Q: How can a small helical protein grip a surface made mostly of loops, where greasy side chains lie among polar groups and exposed backbone? That is the problem at this site on the glycerol operon regulatory protein from Tissierellia.

The target sequence is: MDTLGKVQSVDKALLILKLLADKGREMKLTEISDELDINKSTLHGIISTLKYHGYVDQDGKTQKYRLGLYLIELGEIAARSLDIINITSPIIEQVSQKLRETVHIASLDNFEVVYVNKRESNQSMRIFTSIGSRNPAYCTGVGKAILAFLDDDIINGLIPDKLEQFTPNTITDRQKFKNSLKKIRENGYAFDREEFSVGLTCVAAPIFDSTGKAKYAISVSGPTVRMTEEKVRESIEIIREAALDISRKIGYRD

The starting minibinder, 63 residues long, is: SREKALKQMRRIERDQKMRMDQFRREIRKSSGAEREVLKSQKKQFNAIFERAYAFFQNKADNS

In silico complex, binder last:
Amino acid sequence: MDTLGKVQSVDKALLILKLLADKGREMKLTEISDELDINKSTLHGIISTLKYHGYVDQDGKTQKYRLGLYLIELGEIAARSLDIINITSPIIEQVSQKLRETVHIASLDNFEVVYVNKRESNQSMRIFTSIGSRNPAYCTGVGKAILAFLDDDIINGLIPDKLEQFTPNTITDRQKFKNSLKKIRENGYAFDREEFSVGLTCVAAPIFDSTGKAKYAISVSGPTVRMTEEKVRESIEIIREAALDISRKIGYRD
Amino acid sequence: SREKALKQMRRIERDQKMRMDQFRREIRKSSGAEREVLKSQKKQFNAIFERAYAFFQNKADNS
Repeated sequence: MDTLGKVQSVDKALLILKLLADKGREMKLTEISDELDINKSTLHGIISTLKYHGYVDQDGKTQKYRLGLYLIELGEIAARSLDIINITSPIIEQVSQKLRETVHIASLDNFEVVYVNKRESNQSMRIFTSIGSRNPAYCTGVGKAILAFLDDDIINGLIPDKLEQFTPNTITDRQKFKNSLKKIRENGYAFDREEFSVGLTCVAAPIFDSTGKAKYAISVSGPTVRMTEEKVRESIEIIREAALDISRKIGYRD
Repeated sequence: SREKALKQMRRIERDQKMRMDQFRREIRKSSGAEREVLKSQKKQFNAIFERAYAFFQNKADNS
């Protein structure tokens, strides 16, 4: 039994799904057993249950396992129930058309951002992200935009002792990071100038819910070579206006 | 650590390849002034990746 009273067999089933997703390829039972350190007998019982319910599929010739098609159905049902997707879709379409860069909506989960909506630019170079993908909050524009509006006690509890360096520009000093959040709170927008990905620059603004808390963020992301000083100034104006529009639509009263 | 720096170097190489492939595709579809802008941006991007790679190579060599 792991911490927080987990049911071990359920936890192992979820880890199997996560592993298959992370690897992005089919895997033999022995490979899964080795990666997760689960004996083959236990693994076979769990994965057979997952297979019965359609969460994994098994190739009849290679005997390798992959994610099952039932996950597509569950994902579509979950996505349809998100009010935020319906509210944000026309707005991010307009923003992406105007700025000609990719626009994201993200939420915060622990110390990571989860992308919940996007509108890709029809411009030459595009940024690839998947809905449901996760990135570290401290080095992303959307993450910093949300973190900047959390209570200081909550921020202090969330910041890990060590901040991994993803690029030369990643802020890895705890105090410098907290100072940057204070500036974001004052200005109402955040930058990610190549802090997570080399050559990418993002502008982000917080989206507030009906309780006045920053629940989501909207960002514009583009190649640094296109994110000129003029483009950034225009992006800030447009993204802040869009963030306020979305906030009002989800009940924020300024 | 050395292993963390090596991890970021591999990530930078993968991202660099992806971006250069994107630029090559877009340059092929473009013409005139747009093509020249894309060629200049590709060169700037490549330089950005080279500097980032060198940063982590230095960290790996010194760990």

A: It has to cover the nonpolar patches while leaving polar groups a partner or access to water. This binder approaches with two helices. All structures here are computed, and each mutation's effect is inferred from a prediction of the interface, with nothing measured.

Q: What does F55Y do, on the binder's second helix?

A: Predicted binding is essentially unchanged. F55 rests against target Q165 and P168. Tyrosine keeps the proline contact and hydrogen-bonds to Q165, which may merely replace a bond to water. The starting design remains the current lead.

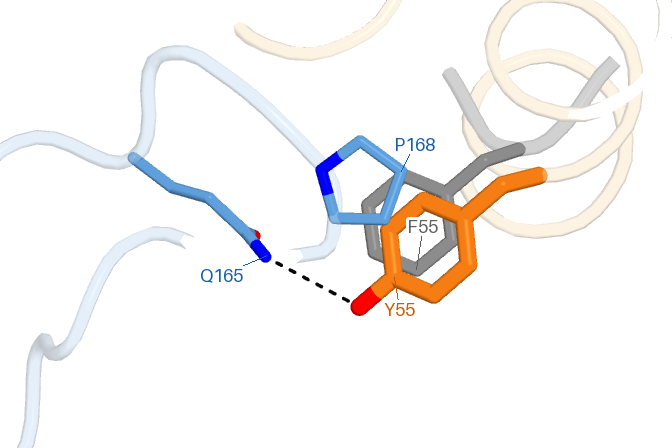
F55Y beside target Q165 and P168, with the old side chain gray, the new one orange and target residues blue. Each close-up shows one of several predicted models, with close polar atoms joined by dashes; the text counts only contacts that most of the models share.

Q: And F45Y/F55M, on the same helix?

A: This mutant underperforms in silico and is dropped. Binder F45 lies against target M125, G199, P223 and V225; tyrosine loses M125 and hydrogen-bonds to the G199 backbone. Methionine at 55 keeps target P168 but gives up Q165. Either mutation could be responsible.

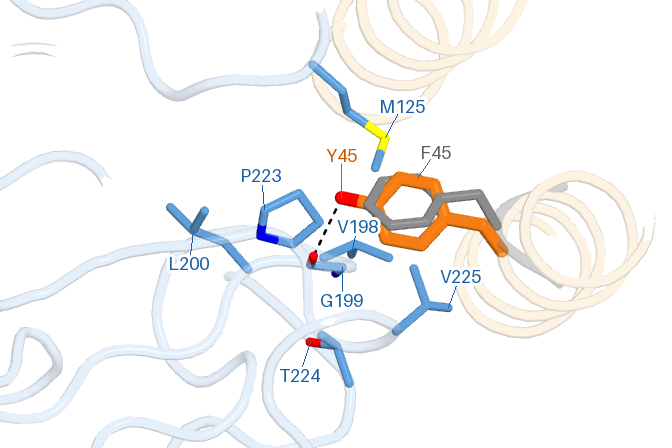
F45Y among target residues including M125, G199, P223 and V225.

Q: What about I48M/F49K, midway along that helix?

A: It is expected to reduce affinity sharply. Methionine at 48 reaches target T224, where isoleucine only grazed its neighbors. Lysine at 49 still touches target V198 and bonds to its backbone, but puts a charge beside a nonpolar side chain. Binder F45 also loses target P223 and V225, and binder K4 nears the like-charged target K162. Burying lysine is a plausible cost, though the two mutations cannot be separated.

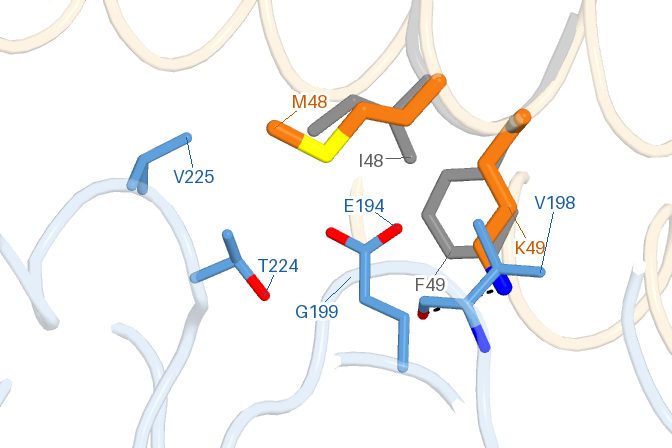
I48M/F49K with target E194, V198, G199, T224 and V225.

Q: How does K59L fare, near the binder's C-terminus?

A: It performs about as well as the current lead in silico and is not kept. Lysine hydrogen-bonds to target Q165, while leucine hardly reaches it, so that bond appears dispensable.

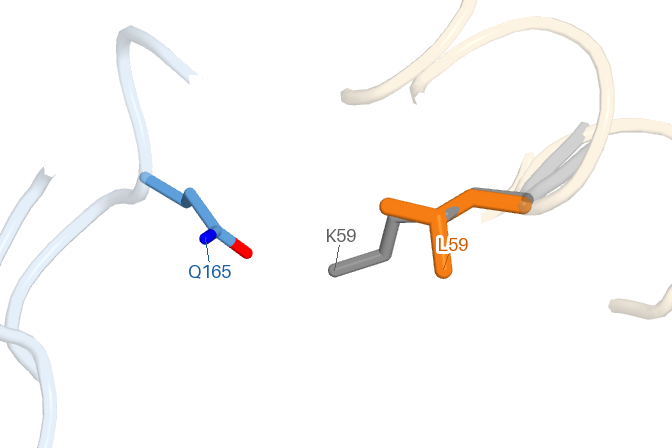
K59L beside target Q165.

Q: And Q44M, in the second helix?

A: Predicted binding stays about level. Both side chains lean on target V225, and making that contact greasier seems to add nothing. Glutamine stays.

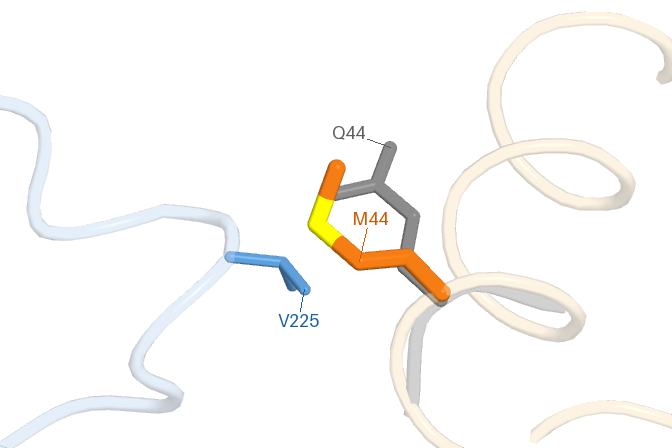
Q44M beside target V225.

Q: What happens with F49Y?

A: Predicted binding is reduced. Either ring sits against target V198, but in the mutant, binder R19 loses its hydrogen bond to the backbone of target R126. Together with the lysine mutant, this suggests that polar groups are unwelcome at 49, perhaps because they must shed water to cover the valine.

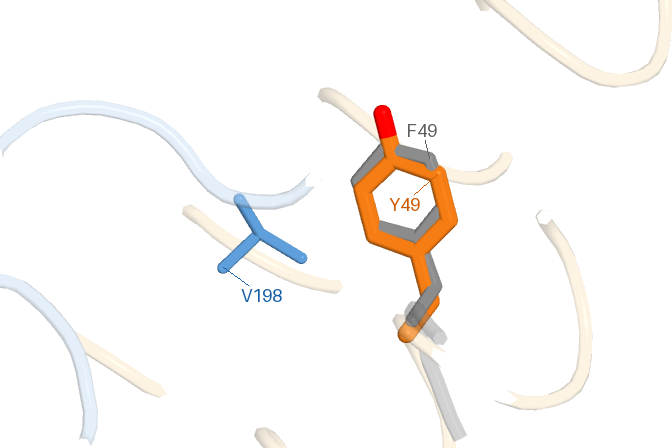
F49Y beside target V198.

Q: F23Y/F55W changes a ring on each helix. What is the result?

A: It outperforms the starting design in silico and becomes the current lead. The partners are the same: target M125 for position 23, and target Q165 and P168 for 55. Tryptophan's broader ring may cover that loop more fully, but the contacts don't explain the gain, and neither mutation can take the credit alone.

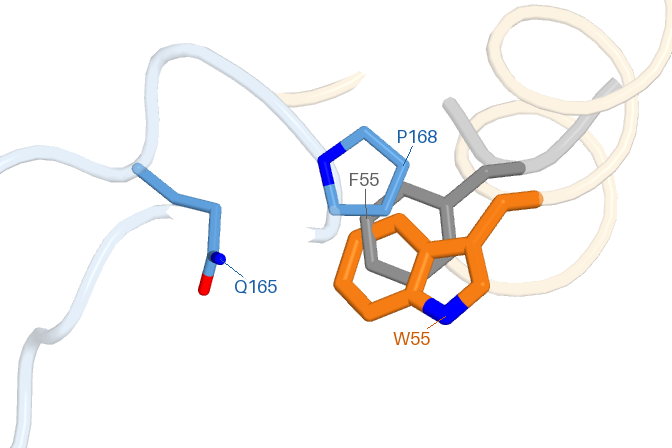
F55W with target Q165 and P168.

Q: On that background, what does L38A/F56L do?

A: Predicted binding is greatly reduced, and the binder can no longer be placed reliably. In the current lead, L38 has no stable target contact, while F56, further along the second helix, spans target Q165, F166, T167 and P168. Leucine may be too small to replace that ring, although L38A could also disturb the binder's own packing.

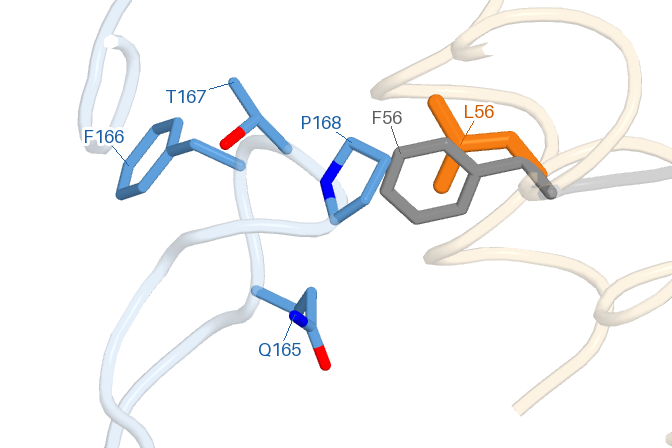
F56L with target Q165, F166, T167 and P168.

Q: And I12R/E26A, on the first helix?

A: This mutant underperforms badly in silico, with no trustworthy bound arrangement. Binder I12 normally meets target V198, and binder E26 touches target S124. A long, charged arginine probably suits the valine poorly, but the loss of glutamate may contribute.

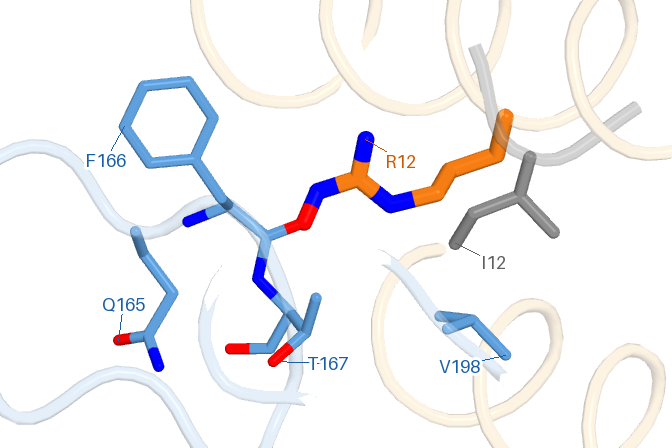
I12R with target Q165, F166, T167 and V198.

Q: What about A52L, on the second helix?

A: A large drop in affinity is expected, and the binder's placement becomes uncertain. A52 nestles against target P168 and V198. The likely reason is that leucine's branched side chain finds no room and holds the surfaces apart.

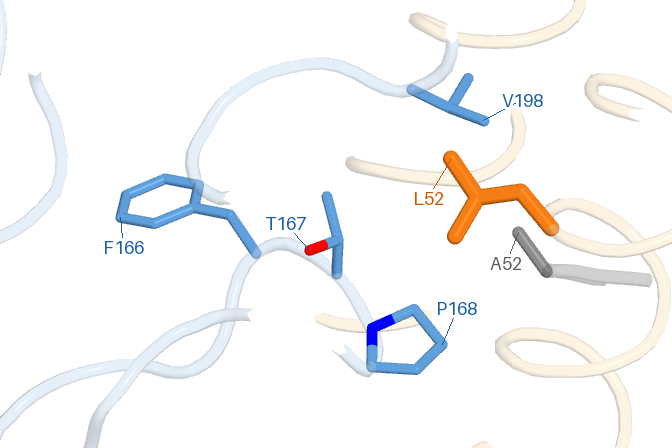
A52L with target F166, T167, P168 and V198.

Q: How does R19Y compare, midway along the first helix?

A: Predicted binding is improved, and this mutant becomes the current lead. In the preceding lead, R19 touches target M125 but already lacks its bond to target R126. Tyrosine keeps the M125 contact, while binder Q22 now bonds to the R126 backbone and binder R11 settles against target F196. Aromatic rings pair well with methionine, though the benefit may come indirectly from how the helix sits.

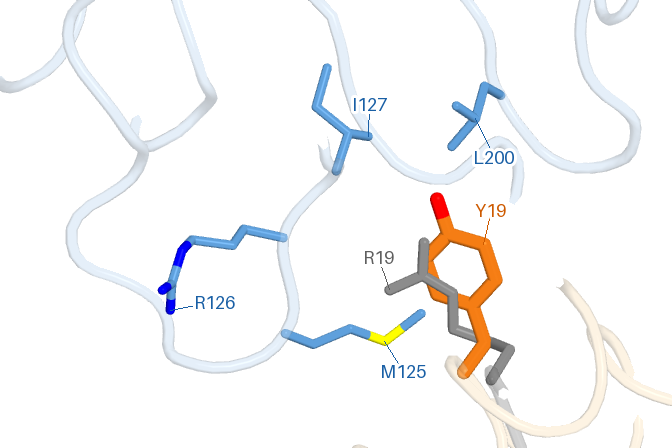
R19Y with target M125, R126, I127 and L200.

Q: What does I48R do?

A: It makes no appreciable difference to predicted binding, so isoleucine stays. Arginine retains the contact with target T224 and adds a salt bridge to target E194, while binder F45 loses target V225. The bridge may only just repay the cost of stripping water from its charges.

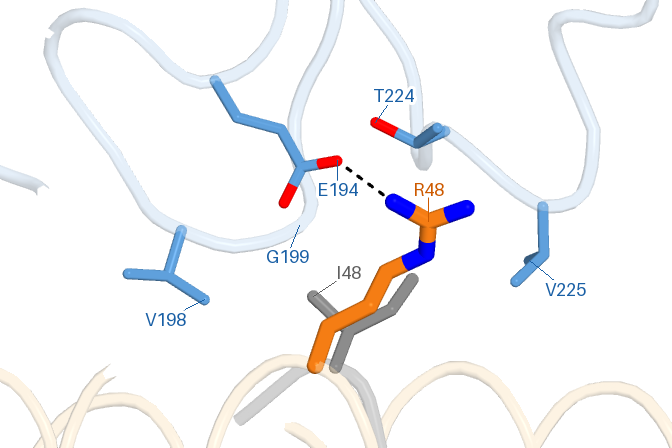
I48R with target residues including E194, T224 and V225.

Q: And F45M?

A: It is expected to enhance affinity and joins the current lead. Methionine keeps target G199, P223 and V225 but releases target M125, which binder E26 now touches. A flexible nonpolar chain may follow this surface more closely than a rigid ring. Losing M125 alone is therefore unlikely to explain the earlier F45Y/F55M result.

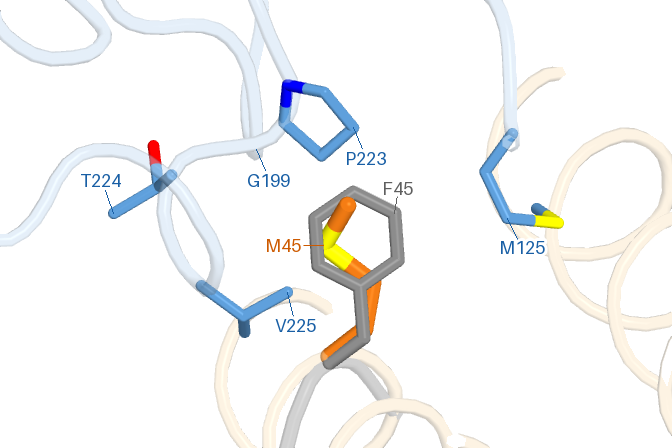
F45M with target M125, G199, P223, T224 and V225.

Q: What about M18V, on the first helix?

A: The mutant roughly ties with the current lead in silico and is not adopted. M18 reaches target F128, whereas the shorter valine makes no lasting contact. That interaction seems to contribute little.

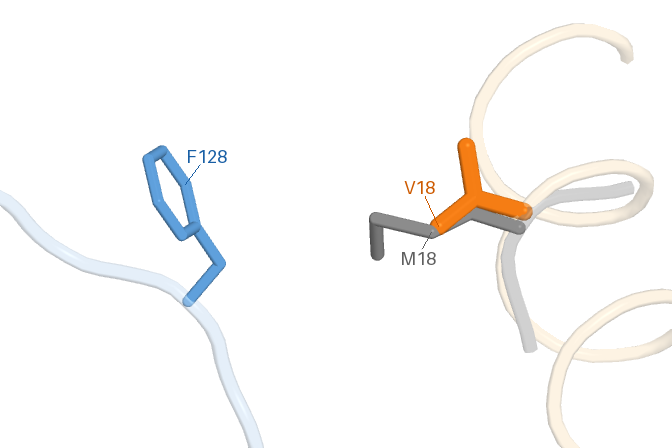
M18V beside target F128.

Q: And R11V, earlier in that helix?

A: No real change in affinity is predicted, and arginine is retained. Valine gives up the packing against target F196 and the hydrogen bonds to its backbone and to target S197. Binder Q8 also loses its bond to target E164. Water may satisfy these polar groups about equally well.

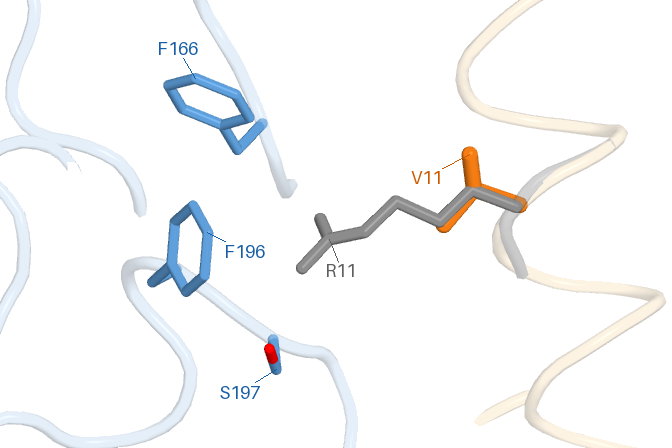
R11V with target F166, F196 and S197.

Q: Which design comes out best overall?

A: The one carrying R19Y/F23Y/F45M/F55W. It far outperforms the starting design in silico, and its interface is predicted with confidence.

Its sequence is: SREKALKQMRRIERDQKMYMDQYRREIRKSSGAEREVLKSQKKQMNAIFERAYAWFQNKADNS

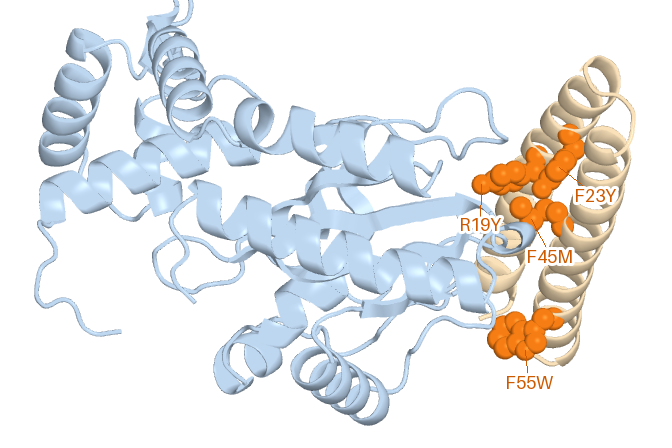
The whole final complex, with the target pale blue, the binder pale orange and the R19Y/F23Y/F45M/F55W side chains as orange spheres.

Q: So what does this target want from a binder?

A: The predictions favor closely fitted, largely nonpolar packing. Binder I12 and F49 cover target V198, with a small alanine at 52 beside it. Aromatic W55 and F56 lie along the target loop from Q165 to P168, and a flexible methionine at 45 suits target G199, P223 and V225. Near target M125, tyrosine is favored at 19, although its own contact does not persist in the final model. Binder Y23 touches that methionine too, but is supported only jointly with W55.

The predictions argue against bulk at 52 and polarity at 49. Less certainly, because the evidence comes from paired mutations, they disfavor charge at 12 and a smaller side chain at 56. Adding or removing polar bonds through binder positions 11, 48, 55 and 59 leaves predicted binding much the same.